# Fitting an antibody to the helical face of RimP

How do you grip a surface where greasy side chains sit right beside charges of both signs? That is the problem posed by this site on a Bacillota protein containing the N-terminal domain of ribosome maturation factor RimP. An antibody Fv has to cover hydrophobic patches on its helices while accommodating the polar groups around them.

Target: MKEKIIEAVGNRLDKLEVWIDDVRLTREGTEETLEIVLDSKDMIDLQKVVMATRIINPILDKIDLIDHAYTLDVYAKEKGVEKDA

Starting Fv: VH: EVQLQESGPSLVKPSQTLSLTCSVTGDSSRRYERSWIRKFPGNKLEYMGYIFPNGIKNYHPSLKSRISITRDTSKNQHYLQLSSVTTEDTATYYCANVPSGYWGEGTLVTVSA VL: DIVLTQSPATLSVTPGDSVSLSCRASQSVYDFLHWYQQKSHESPRLLIKYATSRVSGIPSRFSGSGSGTDFTLSINSVETEDFGMYFCQQSYGLLMTFGGGTKLEIK

Backbone model:
């Protein structure tokens, strides 16, 4: 799962200076969520999360890994103890 | 065959709240952001705002004090509420999945006494 | 906000002419720039995504170029069905924005 998504995304996130750190599939009752964790050298702001989500969504449609409805949650990896934001 | 359809009133009085619903059919995906766009007389488009499935949302700065965009994933719907409308809010309102290029047909809303 | 300035505001041409429509961004949007066509009483139709990628089903006479702040939509040999409004739209910013549009009309 993770490997196929990372391969399909390829270098398309490079312009954002972010990469996929982890992919998780979680299920709670009937709700299924595909989580994509982003990492970078610096802090990832909301703009980059939004832009990454916009890039990733059409790719997920193309590779069609999951044959039922699911939610996508793209978010930034926590960077330990942060100084002032 | 993704279809989006706006529904709601075509006439709203000044100072009232404009409420619109977008229904999406032919798409089982819940991954895309859901958005509202409006087109003013004079062919100017304004991206009003969006909401992602994980709750990330943002609004046009000029609308931020009076706009709310919400969604109901189980119904595959999202909603626009625009409070304290004036005649300057008269426009054709579209719902959309903008990154995918899917737009509703649009609904003309006139704000008039 | 990222401002997109389209020029010219109006292009008057004869079918068969080739035209270029300009879109300039107030700051770099990289290749996160898209082109729409909107005819009277219709919803916007996506033509070009990510500056250069033609959407499936869009005629090859449409092409996009540019990156950063300067973008061009080219229509080679305009057909009568091409008349209408053209908008650029950026998806780099937290809030997407549209250009003011270029009206393509028959001379």

Every structure and binding outcome here is computed, and none is measured. Binder residues carry HC or LC for heavy or light chain, numbered sequentially along each, and unprefixed residues belong to the target. Each design is built on, and compared with, the incumbent, the best design so far.

At the start, HC R31 and HC Y32 meet N57 and D61, HC E33 pairs with R54, and HC F52 lies against V50 and T53. The light chain covers the region around K15, Q47 and M51.

## Design 1: HC S28G

If HC S28G is made, the binder is predicted to bind about equally well. The serine in CDR-H1 only grazes A69, and glycine makes no lasting contact, so there seems little to lose. The starting Fv remains the incumbent.

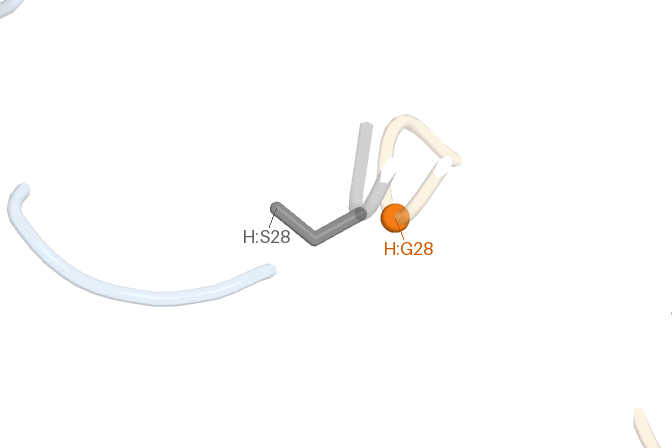
HC S28G, with no target residue near enough to draw; close-ups show old side chains in gray, new ones in orange and target residues in blue. Throughout, dashed lines are the polar contacts of just the one model drawn; the text follows the consensus of the predictions, so the two can differ.

## Design 2: HC Y32L, LC Y92M, LC L94H

If we introduce HC Y32L, LC Y92M and LC L94H, we expect looser binding. HC L32 cannot make the tyrosine's hydrogen bond to D61. In CDR-L3, LC M92 still meets M51 but loses the backbone hydrogen bond to Q47, while LC H94 gives up L46 and V50 and gains a backbone bond to R54. Any of these losses could be responsible, and the set is dropped.

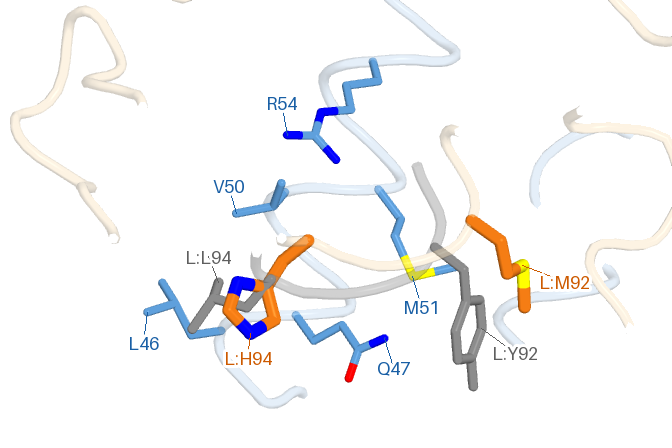
LC L94H and LC Y92M beside L46, Q47, V50, M51 and R54.

## Design 3: HC Y32S, HC Y50F, LC M96I

After HC Y32S, HC Y50F and LC M96I, the binder is predicted to bind tighter. HC F50 in CDR-H2 settles against V50, which the tyrosine only brushed, and LC I96 keeps the methionine's contact with R54. HC S32 loses the hold on D61. Better hydrophobic packing may outweigh that loss, though this design cannot separate the effects. All three mutations enter the new incumbent.

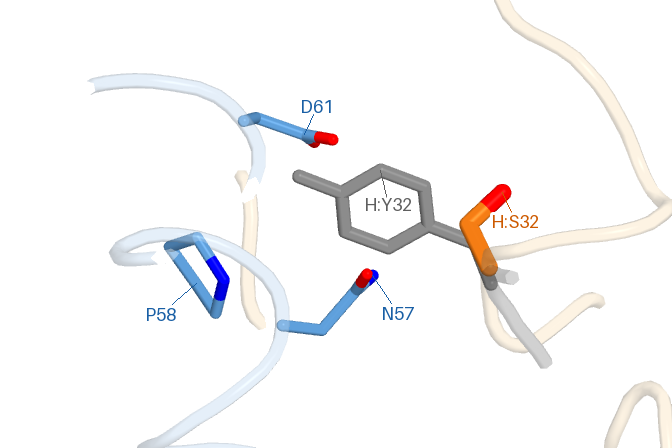
HC Y32S near N57, P58 and D61.

## Design 4: HC F50Y

Reverting with HC F50Y gives weaker predicted binding. The tyrosine still rests on V50, and the LC G93 backbone even regains a hydrogen bond to R54, so the contacts do not explain the decline. Perhaps the hydroxyl is costly to bury beside a valine. Phenylalanine stays.

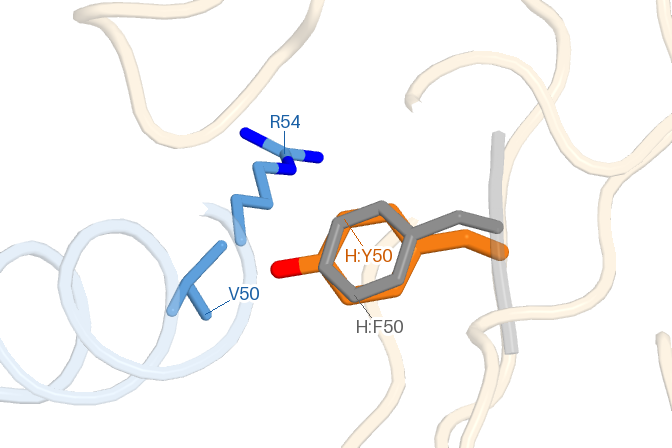
HC F50Y beside V50 and R54.

## Design 5: HC S100E

With HC S100E, we expect steady binding. The serine in CDR-H3 skims P58, whereas glutamate brings its negative charge near D61, and HC N54 loses a hydrogen bond to the V74 backbone. Neither apparent drawback registers much, and the incumbent stands.

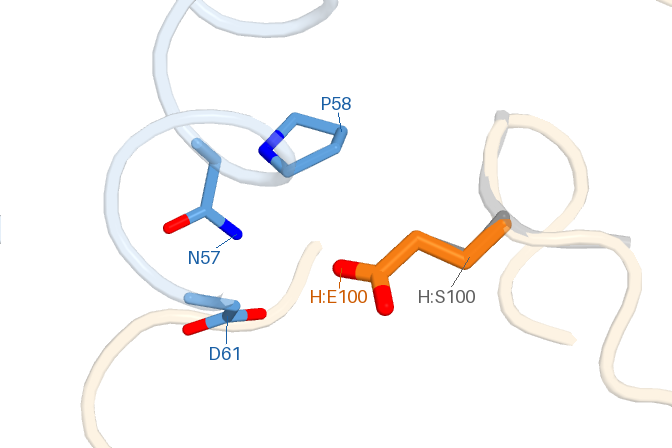
HC S100E near N57, P58 and D61.

## Design 6: HC S28G, HC S32Y, HC S100E

After HC S28G, HC S32Y and HC S100E, the binder is expected to hold on more tightly. The restored HC Y32 lies against N57 and D61 and hydrogen-bonds to the latter, while HC R31 gains hydrogen bonds to N57. HC G28 makes no steady contact, and HC E100 only grazes N57. Both were neutral in earlier designs, making tyrosine the likeliest contributor, although it is not isolated here. All three are carried forward.

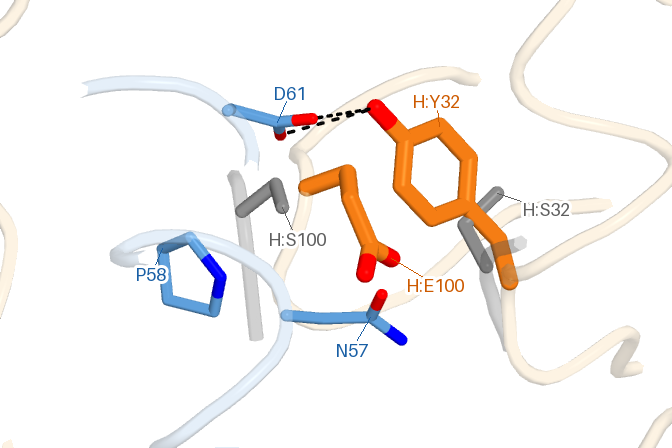
HC S32Y and HC S100E facing N57, P58 and D61.

## Design 7: HC Y32R, HC P99L, LC L94V

If HC Y32R, HC P99L and LC L94V are made, the binder is predicted to bind worse. HC R32 trades the ring's packing and hydrogen bond for a salt bridge to D61. HC L99 still meets R54, and LC V94 keeps the leucine's partners. An exposed salt bridge may be a poor substitute for the ring, or losing proline may loosen CDR-H3. None is kept.

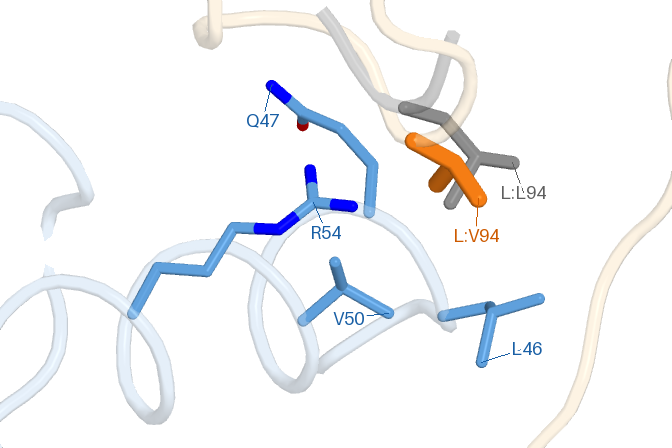
LC L94V among L46, Q47, V50 and R54.

## Design 8: HC R31Y, HC Y32F, HC F50L

If we introduce HC R31Y, HC Y32F and HC F50L, the prediction is far looser binding. Arginine at HC 31 hydrogen-bonds to N57, pairs with D61 and lies along Y70 and L72; tyrosine merely leans on N57 and D61. HC F32 shifts to Y70 and T71, and HC L50 hardly reaches V50. Polar anchoring and hydrophobic cover erode together, and the set is discarded.

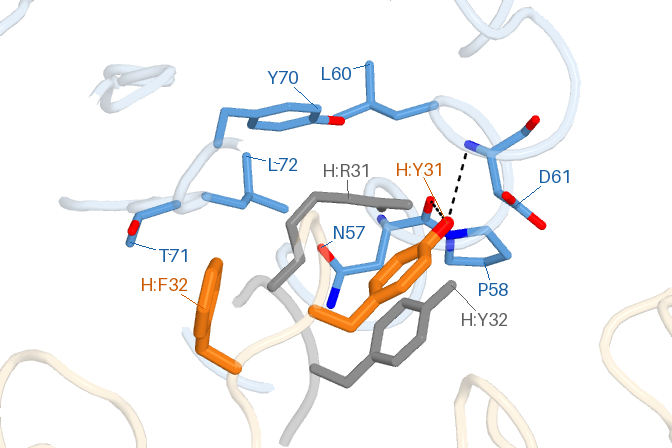
HC R31Y and HC Y32F near N57, D61, Y70, T71 and L72.

## Design 9: HC I56L, LC D31N, LC Y92R

After HC I56L, LC D31N and LC Y92R, the binder is predicted to bind more loosely. HC L56 preserves the contact with L46, but neutral LC N31 forfeits the salt bridge to K15. LC R92 reaches M51 without the backbone bond to Q47. The light-chain losses are the natural suspects, and the incumbent is unchanged.

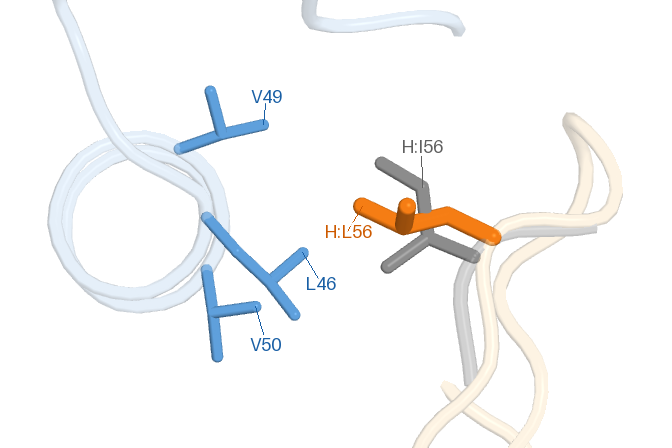
HC I56L beside L46, V49 and V50.

## Design 10: HC F50Y

Made on the current incumbent, HC F50Y is predicted to bind worse. This time the tyrosine only brushes V50 and R54, while the LC S91 backbone gains a bond to R54. Phenylalanine has now prevailed in two backgrounds, suggesting that this spot prefers a wholly nonpolar ring. It stays.

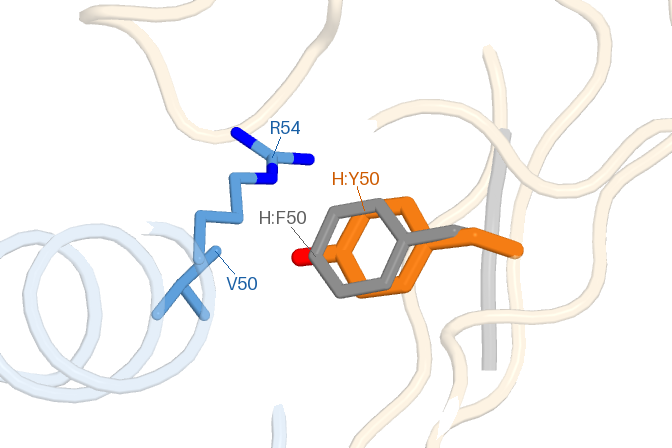
HC F50Y next to V50 and R54.

## Design 11: HC D27W, HC Y32F, HC F52L

With HC D27W, HC Y32F and HC F52L, we expect binding to hold about steady. Where aspartate grazed A69, HC W27 hydrogen-bonds to D64 and rests on H68. Meanwhile HC F32 lets go of D61, and HC L52 largely withdraws from V50 and T53. New contacts at the rim may offset losses in the middle. The incumbent stays.

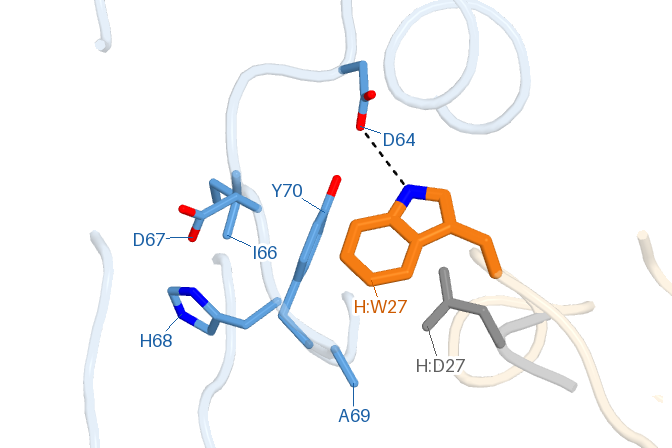
HC D27W near D64, H68 and A69.

## Design 12: HC R34V

After HC R34V, the binder is expected to bind tighter. Neither side chain makes steady contact with the target, so the effect appears indirect. HC R30 exchanges its E31 salt bridge and Y70 contact for a backbone hydrogen bond to T71, and HC R31 adds packing against L60 and T71. A small hydrophobic residue may seat CDR-H1 better. This becomes the incumbent.

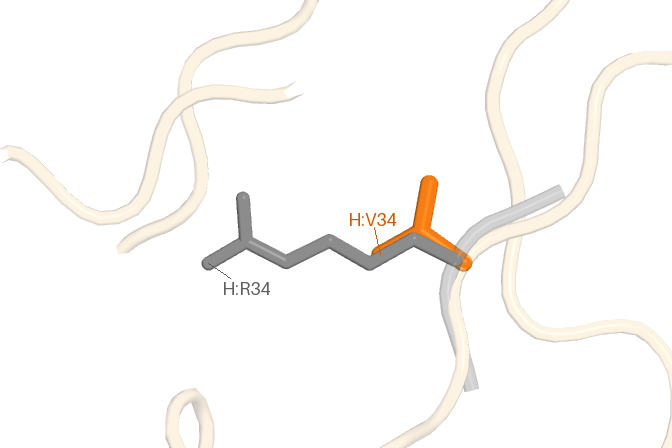
HC R34V, with no target residue close enough to be drawn.

## Design 13: LC Y92W

If LC Y92W is made, the binder is predicted to bind about as well. Tryptophan keeps both the packing on M51 and the backbone bond to Q47, suggesting room for a larger ring but no reward. Tyrosine stays.

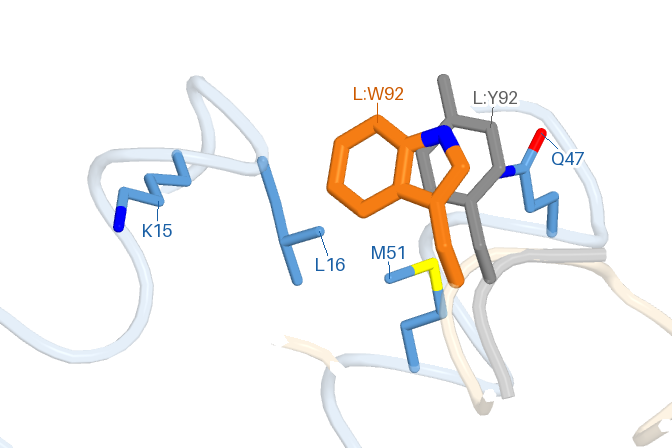
LC Y92W among K15, L16, Q47 and M51.

## Design 14: HC E33D, HC E100P, LC Y92F

If we introduce HC E33D, HC E100P and LC Y92F, we expect much looser binding. The shorter HC D33 keeps the salt bridge to R54 but no longer packs against it. HC P100 loses the contact glutamate now makes with P58, and CDR-H1 slips from T71. LC F92 retains the tyrosine's contacts, which points toward the heavy-chain mutations. The set is dropped.

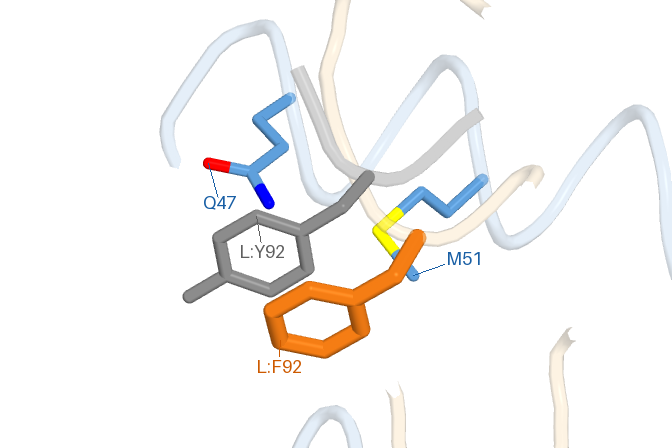
LC Y92F beside Q47 and M51.

## Design 15: HC E33R, HC F52G, LC L94Y

After HC E33R, HC F52G and LC L94Y, the binder is predicted to bind far more weakly. No reliable bound structure emerges, so we can reason only from the old contacts. Arginine replaces the acid facing R54, glycine removes the ring over V50 and T53, and tyrosine could crowd L46 and V50. None is kept.

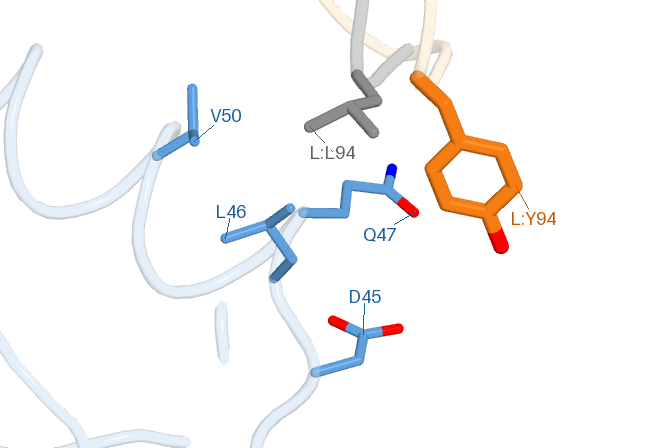
LC L94Y, laid onto the earlier design's pose, near D45, L46, Q47 and V50.

## Design 16: LC Y92F

With LC Y92F alone, predicted binding is about unchanged. The Q47 backbone bond and M51 packing both survive, so the hydroxyl looks dispensable. This strengthens the case against the heavy-chain pair in design 14. The incumbent stands.

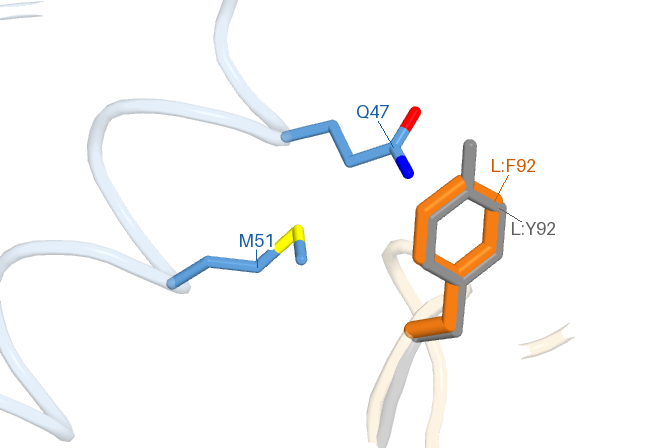
LC Y92F against Q47 and M51.

## Design 17: HC F50E

If we introduce HC F50E, we expect far looser binding. Glutamate forms a salt bridge to R54 but abandons V50, and CDR-H1 loses contacts with L60 and T71. Since R54 already pairs with HC E33, another acid probably cannot repay the lost hydrophobic cover. Phenylalanine stays.

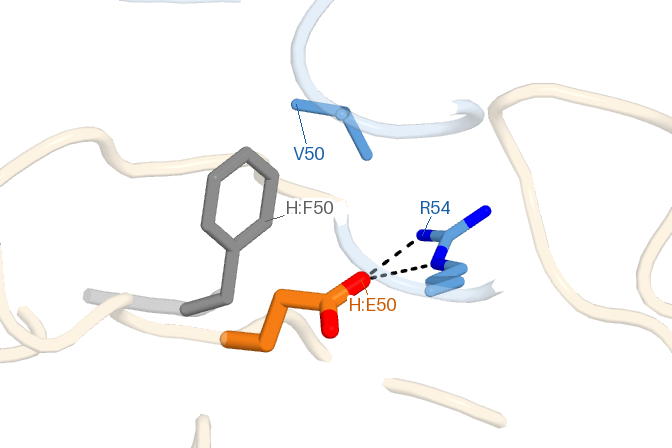
HC F50E beside V50 and R54.

## What this target wants

The best overall is design 12, predicted to bind far better than the start, with a confidently modelled interface. It carries HC S28G, HC R34V, HC Y50F, HC S100E and LC M96I.

Final Fv: VH: EVQLQESGPSLVKPSQTLSLTCSVTGDGSRRYEVSWIRKFPGNKLEYMGFIFPNGIKNYHPSLKSRISITRDTSKNQHYLQLSSVTTEDTATYYCANVPEGYWGEGTLVTVSA VL: DIVLTQSPATLSVTPGDSVSLSCRASQSVYDFLHWYQQKSHESPRLLIKYATSRVSGIPSRFSGSGSGTDFTLSINSVETEDFGMYFCQQSYGLLITFGGGTKLEIK

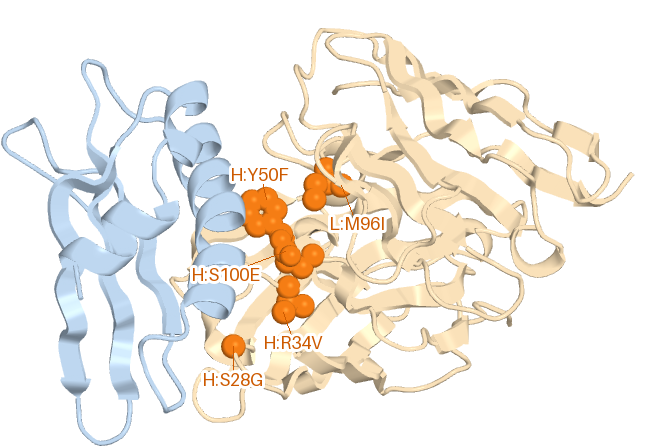
The final complex, with the target pale blue, the binder pale orange and side chains that differ from the start as orange spheres.

The predictions favor hydrophobic cover over L46, V50 and M51. The clearest preference is phenylalanine at HC 50, supported in the model by HC F52, HC I56 and LC L94. At LC 92, tyrosine, phenylalanine and tryptophan serve about equally. Away from the target, valine is preferred over arginine at HC 34.

Around that patch, they favor polar partners that also pack: HC R31 and HC Y32 at N57 and D61, and HC E33 along R54. LC D31 adds a salt bridge to K15. These positions were changed only in combination, so their individual worth is less certain.

The predictions argue against a hydroxyl or an acid at HC 50 and, more tentatively, against replacing HC R31 or shortening or reversing the charge of HC E33. Above all, they discourage giving up good packing just to gain a salt bridge.